# Designing a minibinder for nuclear hormone receptor-like 1

The target is nuclear hormone receptor-like 1, from Rhabditida.

Target sequence: MPSYMEDGQVCVVCGDTATGLHYRAITCEGCKGFFRRTSQRHISYICKAEEKCEINKQTRNVCQRCRYLKCIEAGMSADLVLNEEERVQKTRTDQRKS

Starting binder sequence: QSLYNYEELKKEFNDIMKDYGIDPNKYYENYDVSLIQDVIADLFAVVGPPVDPELHKLIRKLILESNLKESDKKIAIDQLDFQFKYHNQ

Predicted complex (target, then binder):
């Protein structure tokens, strides 16, 4: 390429290739999945440094606290994750009653 | 010695996750090394300090006995060793 990619086509959390708008932010599949899982479990990650860890494609799996903070700062919505989860569970329950 | 393919490795990690109260059904993305790195990080975050050296040894054995590419094994082992050190400081 390459023609360069537009800034809006990189993950706002880690800079990897973005796959779309996920939970209100442009992210890669990795950060989408991470944010979904973290929001569904309400896990409280602890940063062993000063909550300023660099999050990029190579380091995003190192400090989960800083990755999550960056997701939140980017505007990702935990409410959208929980609403999505609720709709999916409600659909499964209705289907099983048949 | 038999090597673990991705499906067998996934099953072993799922069993470990269950032992620590992590729902493996939440990990349904493509099971590549990036997801493995996330699983390792989540396990040590939940186990908490002090991190069990037997868990570290078990995960290391699973990765080394897998049929992952050698580059992916290095990535996963680097994550494992870093998370173990990170959570024991």
């Amino acid at each position: 390429m390459p023609s360069y990619m537009e800034d809006g086509q990189v993950c706002v959390v880690c800079g990897d290739t973005a796959t779309g708008l996920h939970y209100r932010a442009i992210t890669c599949e990795g950060c989408k999945g991470f944010f979904r899982r973290t929001s569904q479990r309400h896990i409280s990650y602890i940063c062993k440094a000063e909550e300023k860890c660099e999050i990029n494609k190579q380091t995003r799996n190192v400090c989960q606290r800083c990755r999550y903070l960056k997701c939140i700062e980017a505007g990702m919505s935990a409410d959208l994750v929980l609403n999505e989860e609720e709709r999916v569970q409600k659909t499964r329950t209705d289907q099983r009653k048949s | 010695q038999s090597l673990y393919n991705y499906e067998e490795l996934k099953k072993e990690f799922n069993d470990i996750m269950k032992d620590y109260g992590i729902d493996p059904n939440k990990y349904y993305e493509n099971y590549d090394v990036s997801l493995i790195q996330d699983v390792i990080a989540d396990l040590f975050a939940v186990v908490g300090p002090p991190v069990d050296p037997e868990l570290h040894k078990l995960i290391r054995k699973l990765i080394l006995e897998s049929n992952l590419k050698e580059s992916d094994k290095k990535i996963a082992i680097d994550q494992l060793d870093f998370q173990f050190k990170y959570h024991n400081q």

Every structure, gain and loss described here is a computed prediction, not a measurement.

## Round 1: E29W/A45H

What happens when the binder's loop residue Glu29 becomes tryptophan and Ala45, in helix 2, becomes histidine?

The pair gives a predicted loss, so the starting design remains the parent sequence, the one on which new swaps are made. In the parent, Glu29 forms salt bridges with the target's Arg36 and Arg37, and Ala45 rests against target Tyr45. The variant cannot be placed reliably on the target. Lost charge or added bulk could be responsible, and this round cannot separate the swaps.

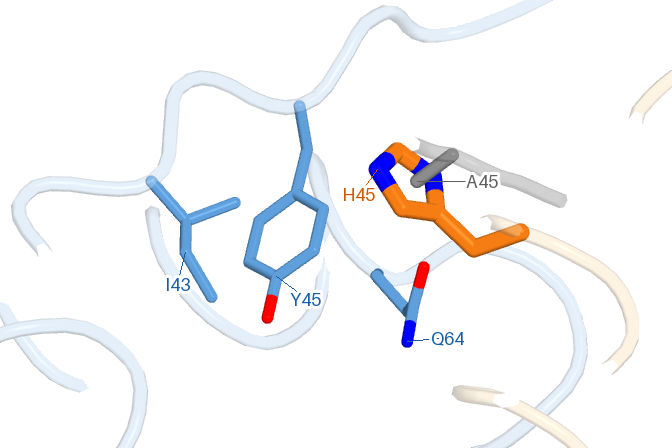
A45H is shown near target Ile43, Tyr45 and Gln64, with the old side chain gray, the new one orange and target residues blue. These views use one predicted model apiece and draw its polar contacts as dashes; the text counts only contacts that most of the models share.

## Round 2: D38Q

How does glutamine fare in place of Asp38, in the binder's helix 2?

It brings a predicted loss. Asp38 pairs with the target's Arg37 and Arg67 and hydrogen-bonds to its Asn61, whereas the variant has no dependable binding arrangement. Glutamine can form hydrogen bonds but is neutral, so it probably suits the arginines less well.

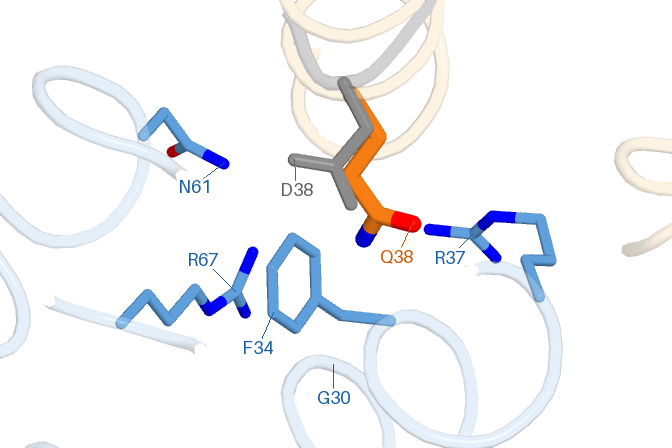
D38Q is overlaid on the parent's pose near target Arg37, Asn61 and Arg67.

## Round 3: Y28Q

What comes of trading the binder's loop residue Tyr28 for glutamine?

A loss is predicted. Tyr28 both lies against target Arg36 and hydrogen-bonds to it. Glutamine is polar too, but lacks the broad ring on which an arginine can rest. That may be the cost, though the variant's placement is too uncertain to confirm it.

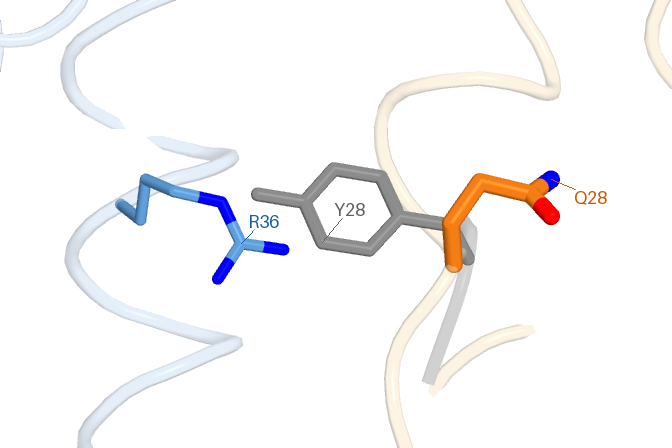
Y28Q appears beside target Arg36.

## Round 4: E29W

What does tryptophan at binder loop position 29 do by itself?

This swap alone is enough for a predicted loss. Tryptophan cannot reproduce the glutamate's salt bridges to target Arg36 and Arg37, and no convincing complex emerges. In the starting arrangement, an acid seems to suit this basic patch better than a large neutral ring.

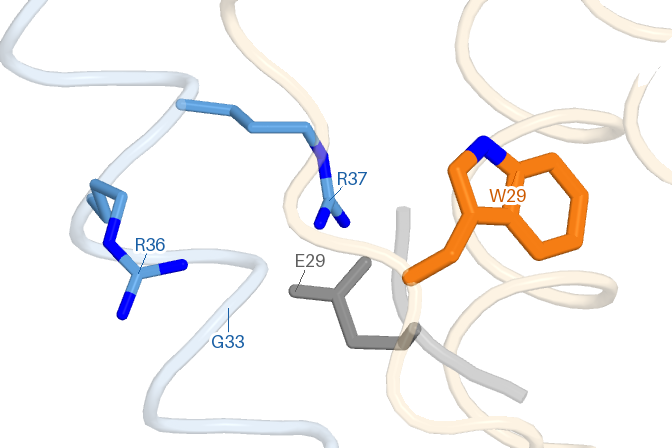
E29W is drawn with target Gly33, Arg36 and Arg37.

## Round 5: A41T

How does the design respond when Ala41, in helix 2, becomes threonine?

The response is a predicted loss. Ala41 sits against target Gln64, with a backbone hydrogen bond joining the two, while the variant finds no clear placement. Threonine branches close to the backbone, so it may crowd this contact, and it is also less favorable in a helix.

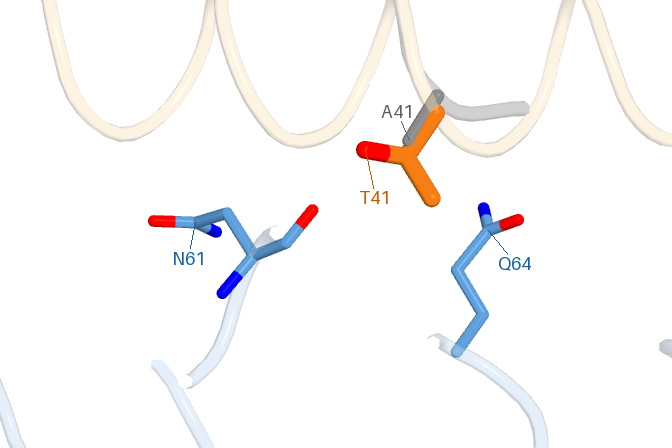
A41T is laid onto the parent's pose beside target Asn61 and Gln64.

## Round 6: Q37A/D38E

What if two neighbors in helix 2 change together, Gln37 to alanine and Asp38 to glutamate?

Together they produce a predicted loss. In the parent, both touch target Asn61, and Asp38 also pairs with target Arg37 and Arg67. The variant's contacts cannot be read with confidence. Keeping the negative charge is evidently not sufficient here, but either glutamate's extra length or the trimming of Gln37 could be at fault.

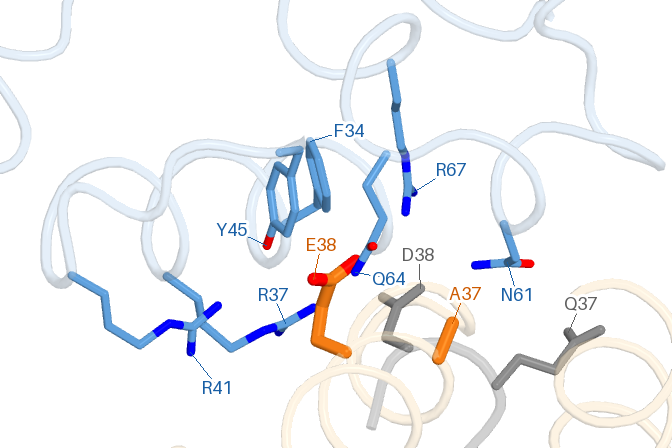
Q37A/D38E is superimposed on the parent's pose, with target residues including Arg37, Asn61 and Arg67.

## Round 7: D32N/P49E

What follows from two swaps in the binder's loops, Asp32 to asparagine and Pro49 to glutamate?

The result is a large predicted gain, and this variant becomes the parent sequence. Position 32 has no lasting contact with the target before or after. Pro49 has none either, but Glu49 forms a salt bridge with target Lys48. That charge pair is a plausible explanation, although neither swap is tested alone.

Elsewhere, binder Lys26 loses its salt bridge to target Glu85, and binder Ala41 now rests on target Asn61 instead of Gln64. The binder's Asp38 pairs with target Arg60 and Arg67, and its Asp42 trades target Arg41 for Arg37. The binder appears to have settled into a different position.

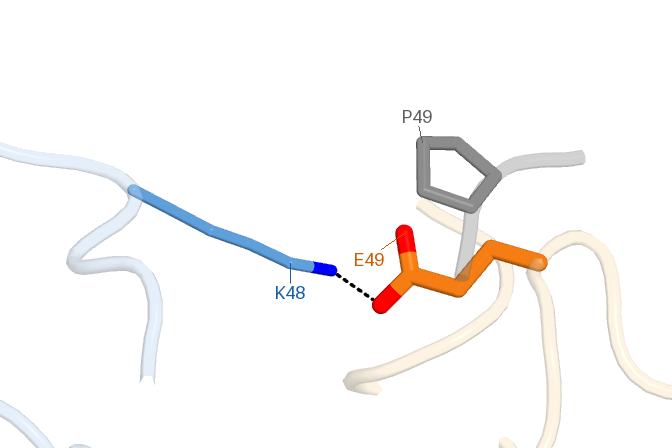
P49E is shown with target Lys48.

## Round 8: D38S

On this new parent, what is the effect of serine in place of Asp38 in helix 2?

A large predicted loss follows. Asp38 holds salt bridges to target Arg60 and Arg67 and a hydrogen bond to target Asn61. With serine, the binder has no reliable placement, probably because a short, neutral hydroxyl cannot replace a carboxylate between arginines.

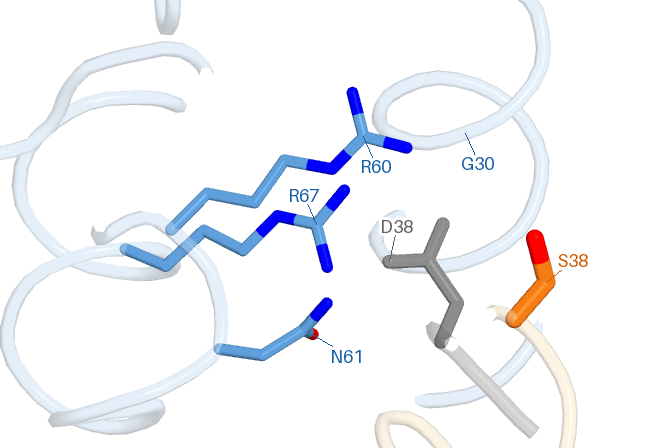
D38S is overlaid on the parent's pose near target Arg60, Asn61 and Arg67.

## Round 9: Q1P/A45G

What happens if the binder's first residue, Gln1, becomes proline while Ala45 in helix 2 becomes glycine?

The predicted loss is large. Neither residue at position 1 engages the target steadily. Ala45 leans on target Tyr45, and glycine gives up that contact. Removing the methyl group may both uncover the ring and loosen the helix, though a contribution from the proline cannot be excluded.

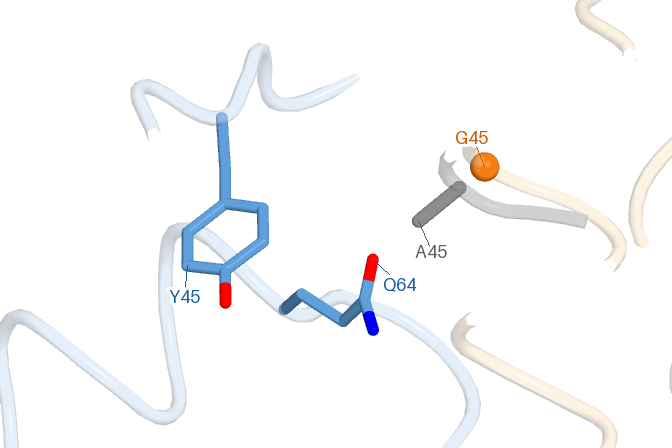
A45G appears with target Tyr45 and Gln64.

## Round 10: A41N

How does asparagine do at position 41 of the binder's helix 2?

It causes a large predicted loss. Ala41 fits against target Asn61, and the variant yields no trustworthy complex. An amide might seem a natural partner for another amide, but the likelier reading is that this spot has little room beyond a methyl group.

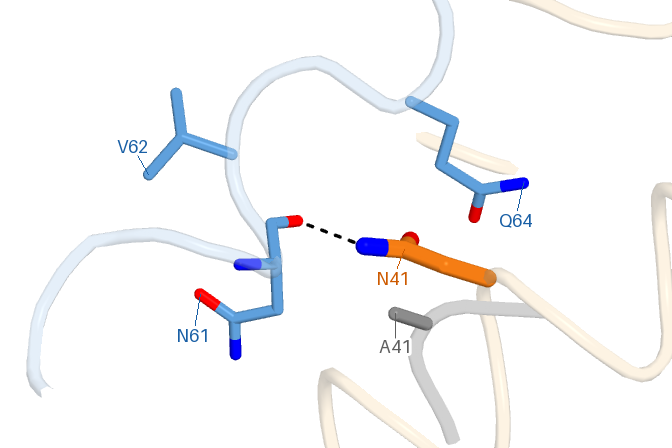
A41N is drawn near target Asn61, Val62 and Gln64.

## Round 11: D42T

What does replacing Asp42 with threonine do in helix 2?

The design takes a large predicted loss. Asp42 makes a salt bridge with target Arg37 and a hydrogen bond with target Gln64. Threonine still touches Arg37 but makes neither bond, which suggests that simple contact is a poor substitute for charge and hydrogen bonding here.

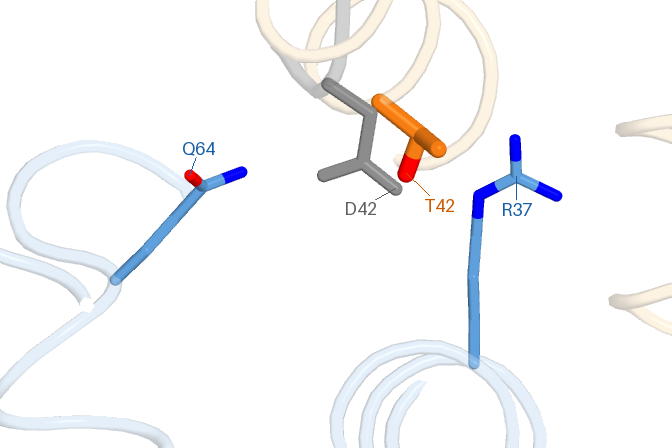
D42T is shown with target Arg37 and Gln64.

## Round 12: Q37K

Which way does the prediction move when binder Gln37, in helix 2, becomes lysine?

It moves to a large predicted loss. Gln37 only grazes target Asn61, whereas lysine lies against it and adds a hydrogen bond. Binder Lys26 also regains its salt bridge to target Glu85. These added contacts do not explain the result. One possibility is that a positive charge is unwelcome so near the target's arginines.

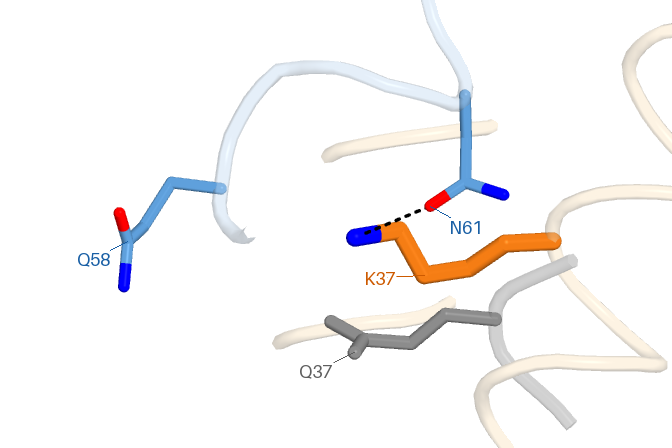
Q37K appears beside target Gln58 and Asn61.

## Round 13: A41T

How does threonine at position 41 in helix 2 fare now that the parent carries D32N/P49E?

This time the predicted loss is large. Ala41 now rests on target Asn61, yet threonine again leaves the binder's placement unresolved. Taken with the asparagine result, this points to a preference for a small, helix-friendly residue in both arrangements.

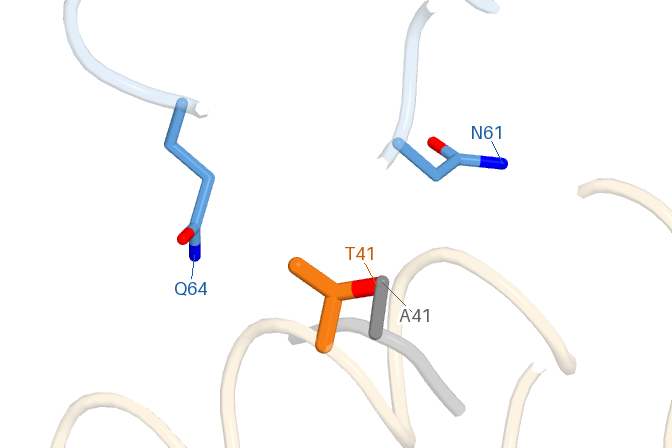
A41T is drawn with target Asn61 and Gln64.

## Round 14: S34D/D38H

What if Ser34 becomes aspartate and Asp38, one turn along helix 2, becomes histidine?

The combination gives a large predicted loss. In the parent, Ser34 just brushes target Arg60, while Asp38 engages target Arg60, Arg67 and Asn61. The variant has no well-defined fit. An acid one turn away apparently does not make up for losing Asp38, though the separate effects are unknown.

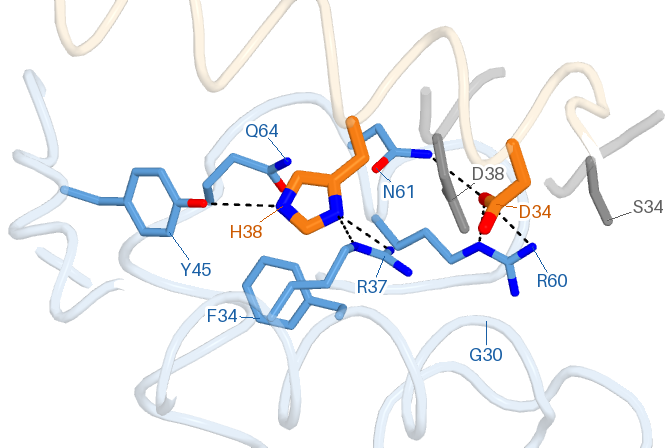
S34D/D38H is shown among target residues including Arg37, Arg60 and Asn61.

## Round 15: N30G/L58K

What results when the binder's loop residue Asn30 becomes glycine and Leu58, in helix 3, becomes lysine?

A large loss is predicted. Neither original residue keeps a contact with the target, and the variant cannot be positioned with confidence, so contacts offer no explanation. Glycine may loosen the loop, or lysine may disturb the binder's own hydrophobic packing.

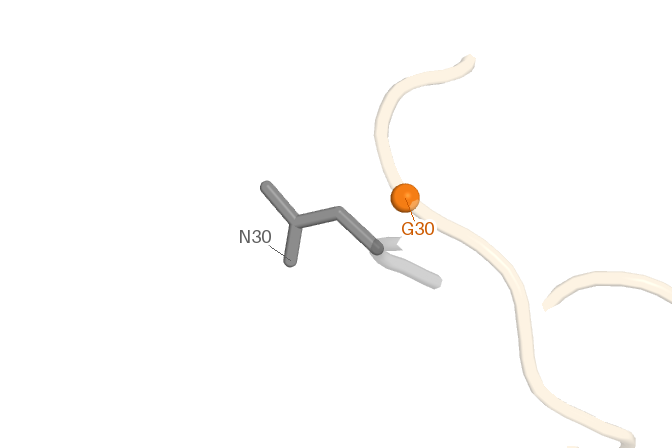
N30G is laid onto the parent's pose, with no target residue near enough to draw.

## Round 16: N67K

How does the design fare with lysine in place of its loop residue Asn67?

It earns a predicted gain, and N67K joins D32N/P49E in the parent sequence. Neither asparagine nor lysine touches the target consistently, so direct contacts do not account for the gain. An effect on the loop's shape or the binder's internal charge balance is possible.

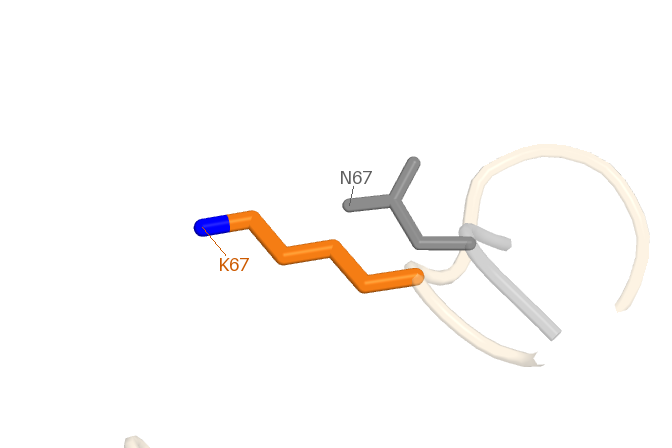
N67K is shown with no target residue in drawing range.

## Round 17: Y20F/D38T

What happens when Tyr20 in helix 1 becomes phenylalanine and Asp38 in helix 2 becomes threonine?

These swaps bring a large predicted loss. Tyr20 lies across the target's Gly30, Gly33 and Phe34, and Asp38 bonds with its Arg60, Arg67 and Asn61. The variant's binding arrangement is uncertain. Phenylalanine keeps the ring while threonine drops the charge, so earlier rounds make D38T the likelier cause, but the tyrosine hydroxyl may matter too.

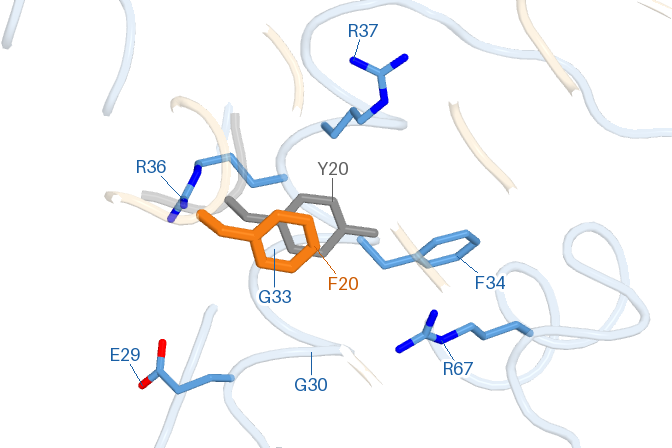
Y20F is overlaid on the parent's pose near target residues including Gly30, Gly33 and Phe34.

## Round 18: V33P

What does proline do in place of Val33, early in the binder's helix 2?

It leads to a large predicted loss. Position 33 has no persistent target contact in either form, yet binder Tyr86 loses its hydrogen bond to the backbone of target Val62. Proline restricts the backbone and may shift how the binder's helices meet the target.

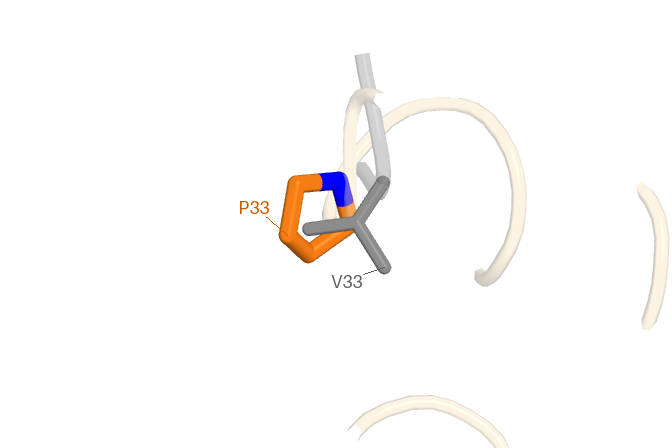
V33P appears with no target residue close enough to include.

## Round 19: Q37M/A45G

What comes of changing Gln37 to methionine and Ala45 to glycine, both in helix 2?

The outcome is a large predicted loss, and the parent sequence stays. Methionine, like glutamine, only skims target Asn61, while glycine again gives up the contact with target Tyr45. Binder Glu49 loses its salt bridge to target Lys48, and binder Tyr86 exchanges a hydrogen bond to the target backbone at Val62 for one at Lys48. A new backbone hydrogen bond between binder Ser34 and target Arg60 does not compensate. A45G is the common thread with round 9, though it is never tested alone.

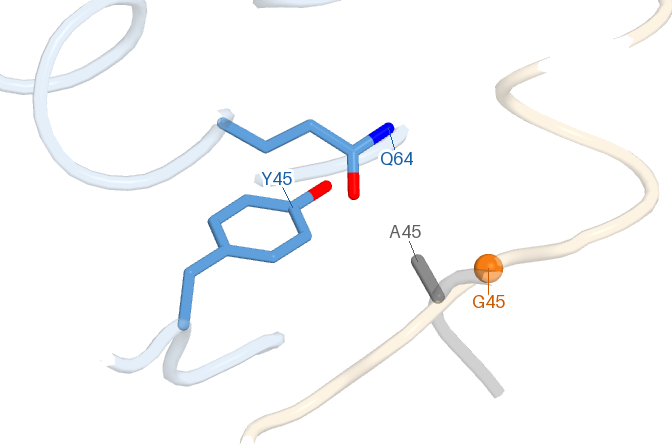
A45G is drawn beside target Tyr45 and Gln64.

## The resulting design

The best design carries D32N/P49E/N67K. It is a large predicted gain over the start, and its interface is modelled with confidence.

Final binder sequence: QSLYNYEELKKEFNDIMKDYGIDPNKYYENYNVSLIQDVIADLFAVVGEPVDPELHKLIRKLILESKLKESDKKIAIDQLDFQFKYHNQ

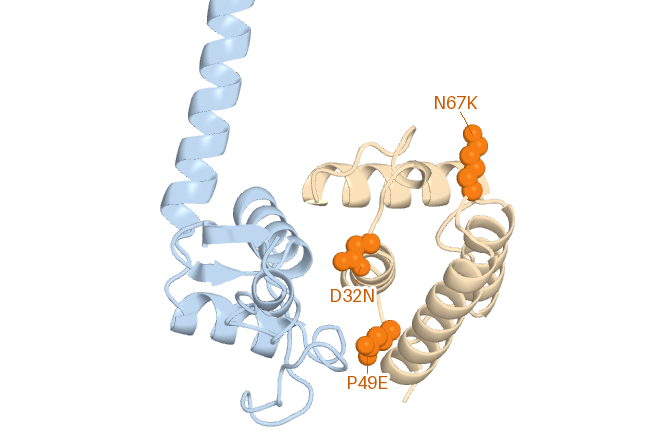
The whole final complex shows the target in pale blue and the binder in pale orange, with side chains that differ from the start as orange spheres.

## What this target wants from a binder

The predictions favor well-placed acids facing this basic surface. Binder Asp38 pairs with target Arg60 and Arg67, and every variant that replaces it fares worse. Binder Asp42 engages target Arg37 and Gln64, and is much preferred to threonine. Binder Glu49 reaches target Lys48, though its predicted benefit cannot be separated from that of Asn32.

Beside those acids, the predictions favor alanine at binder positions 41 and 45, against target Asn61 and Tyr45 respectively. The evidence is firmer at 41, where swaps are tested singly.

The flanking helices complete the modelled interface, although none of their contact residues is tested alone. In helix 1, Ile16 rests on target Arg37, Asp19 pairs with target Arg37 and Arg41, and the ring of Tyr20 covers target Gly30, Gly33 and Phe34. In helix 4, the aromatic Phe82 and Tyr86 lie against target Val62, while Gln83 and Tyr86 hydrogen-bond to the target's backbone.

The predictions argue against neutralizing binder Asp38 or Asp42, enlarging Ala41, placing lysine at 37 or proline at 33, and probably using glycine at 45. They also favor lysine over asparagine at binder position 67, so residues without a direct target contact deserve attention too.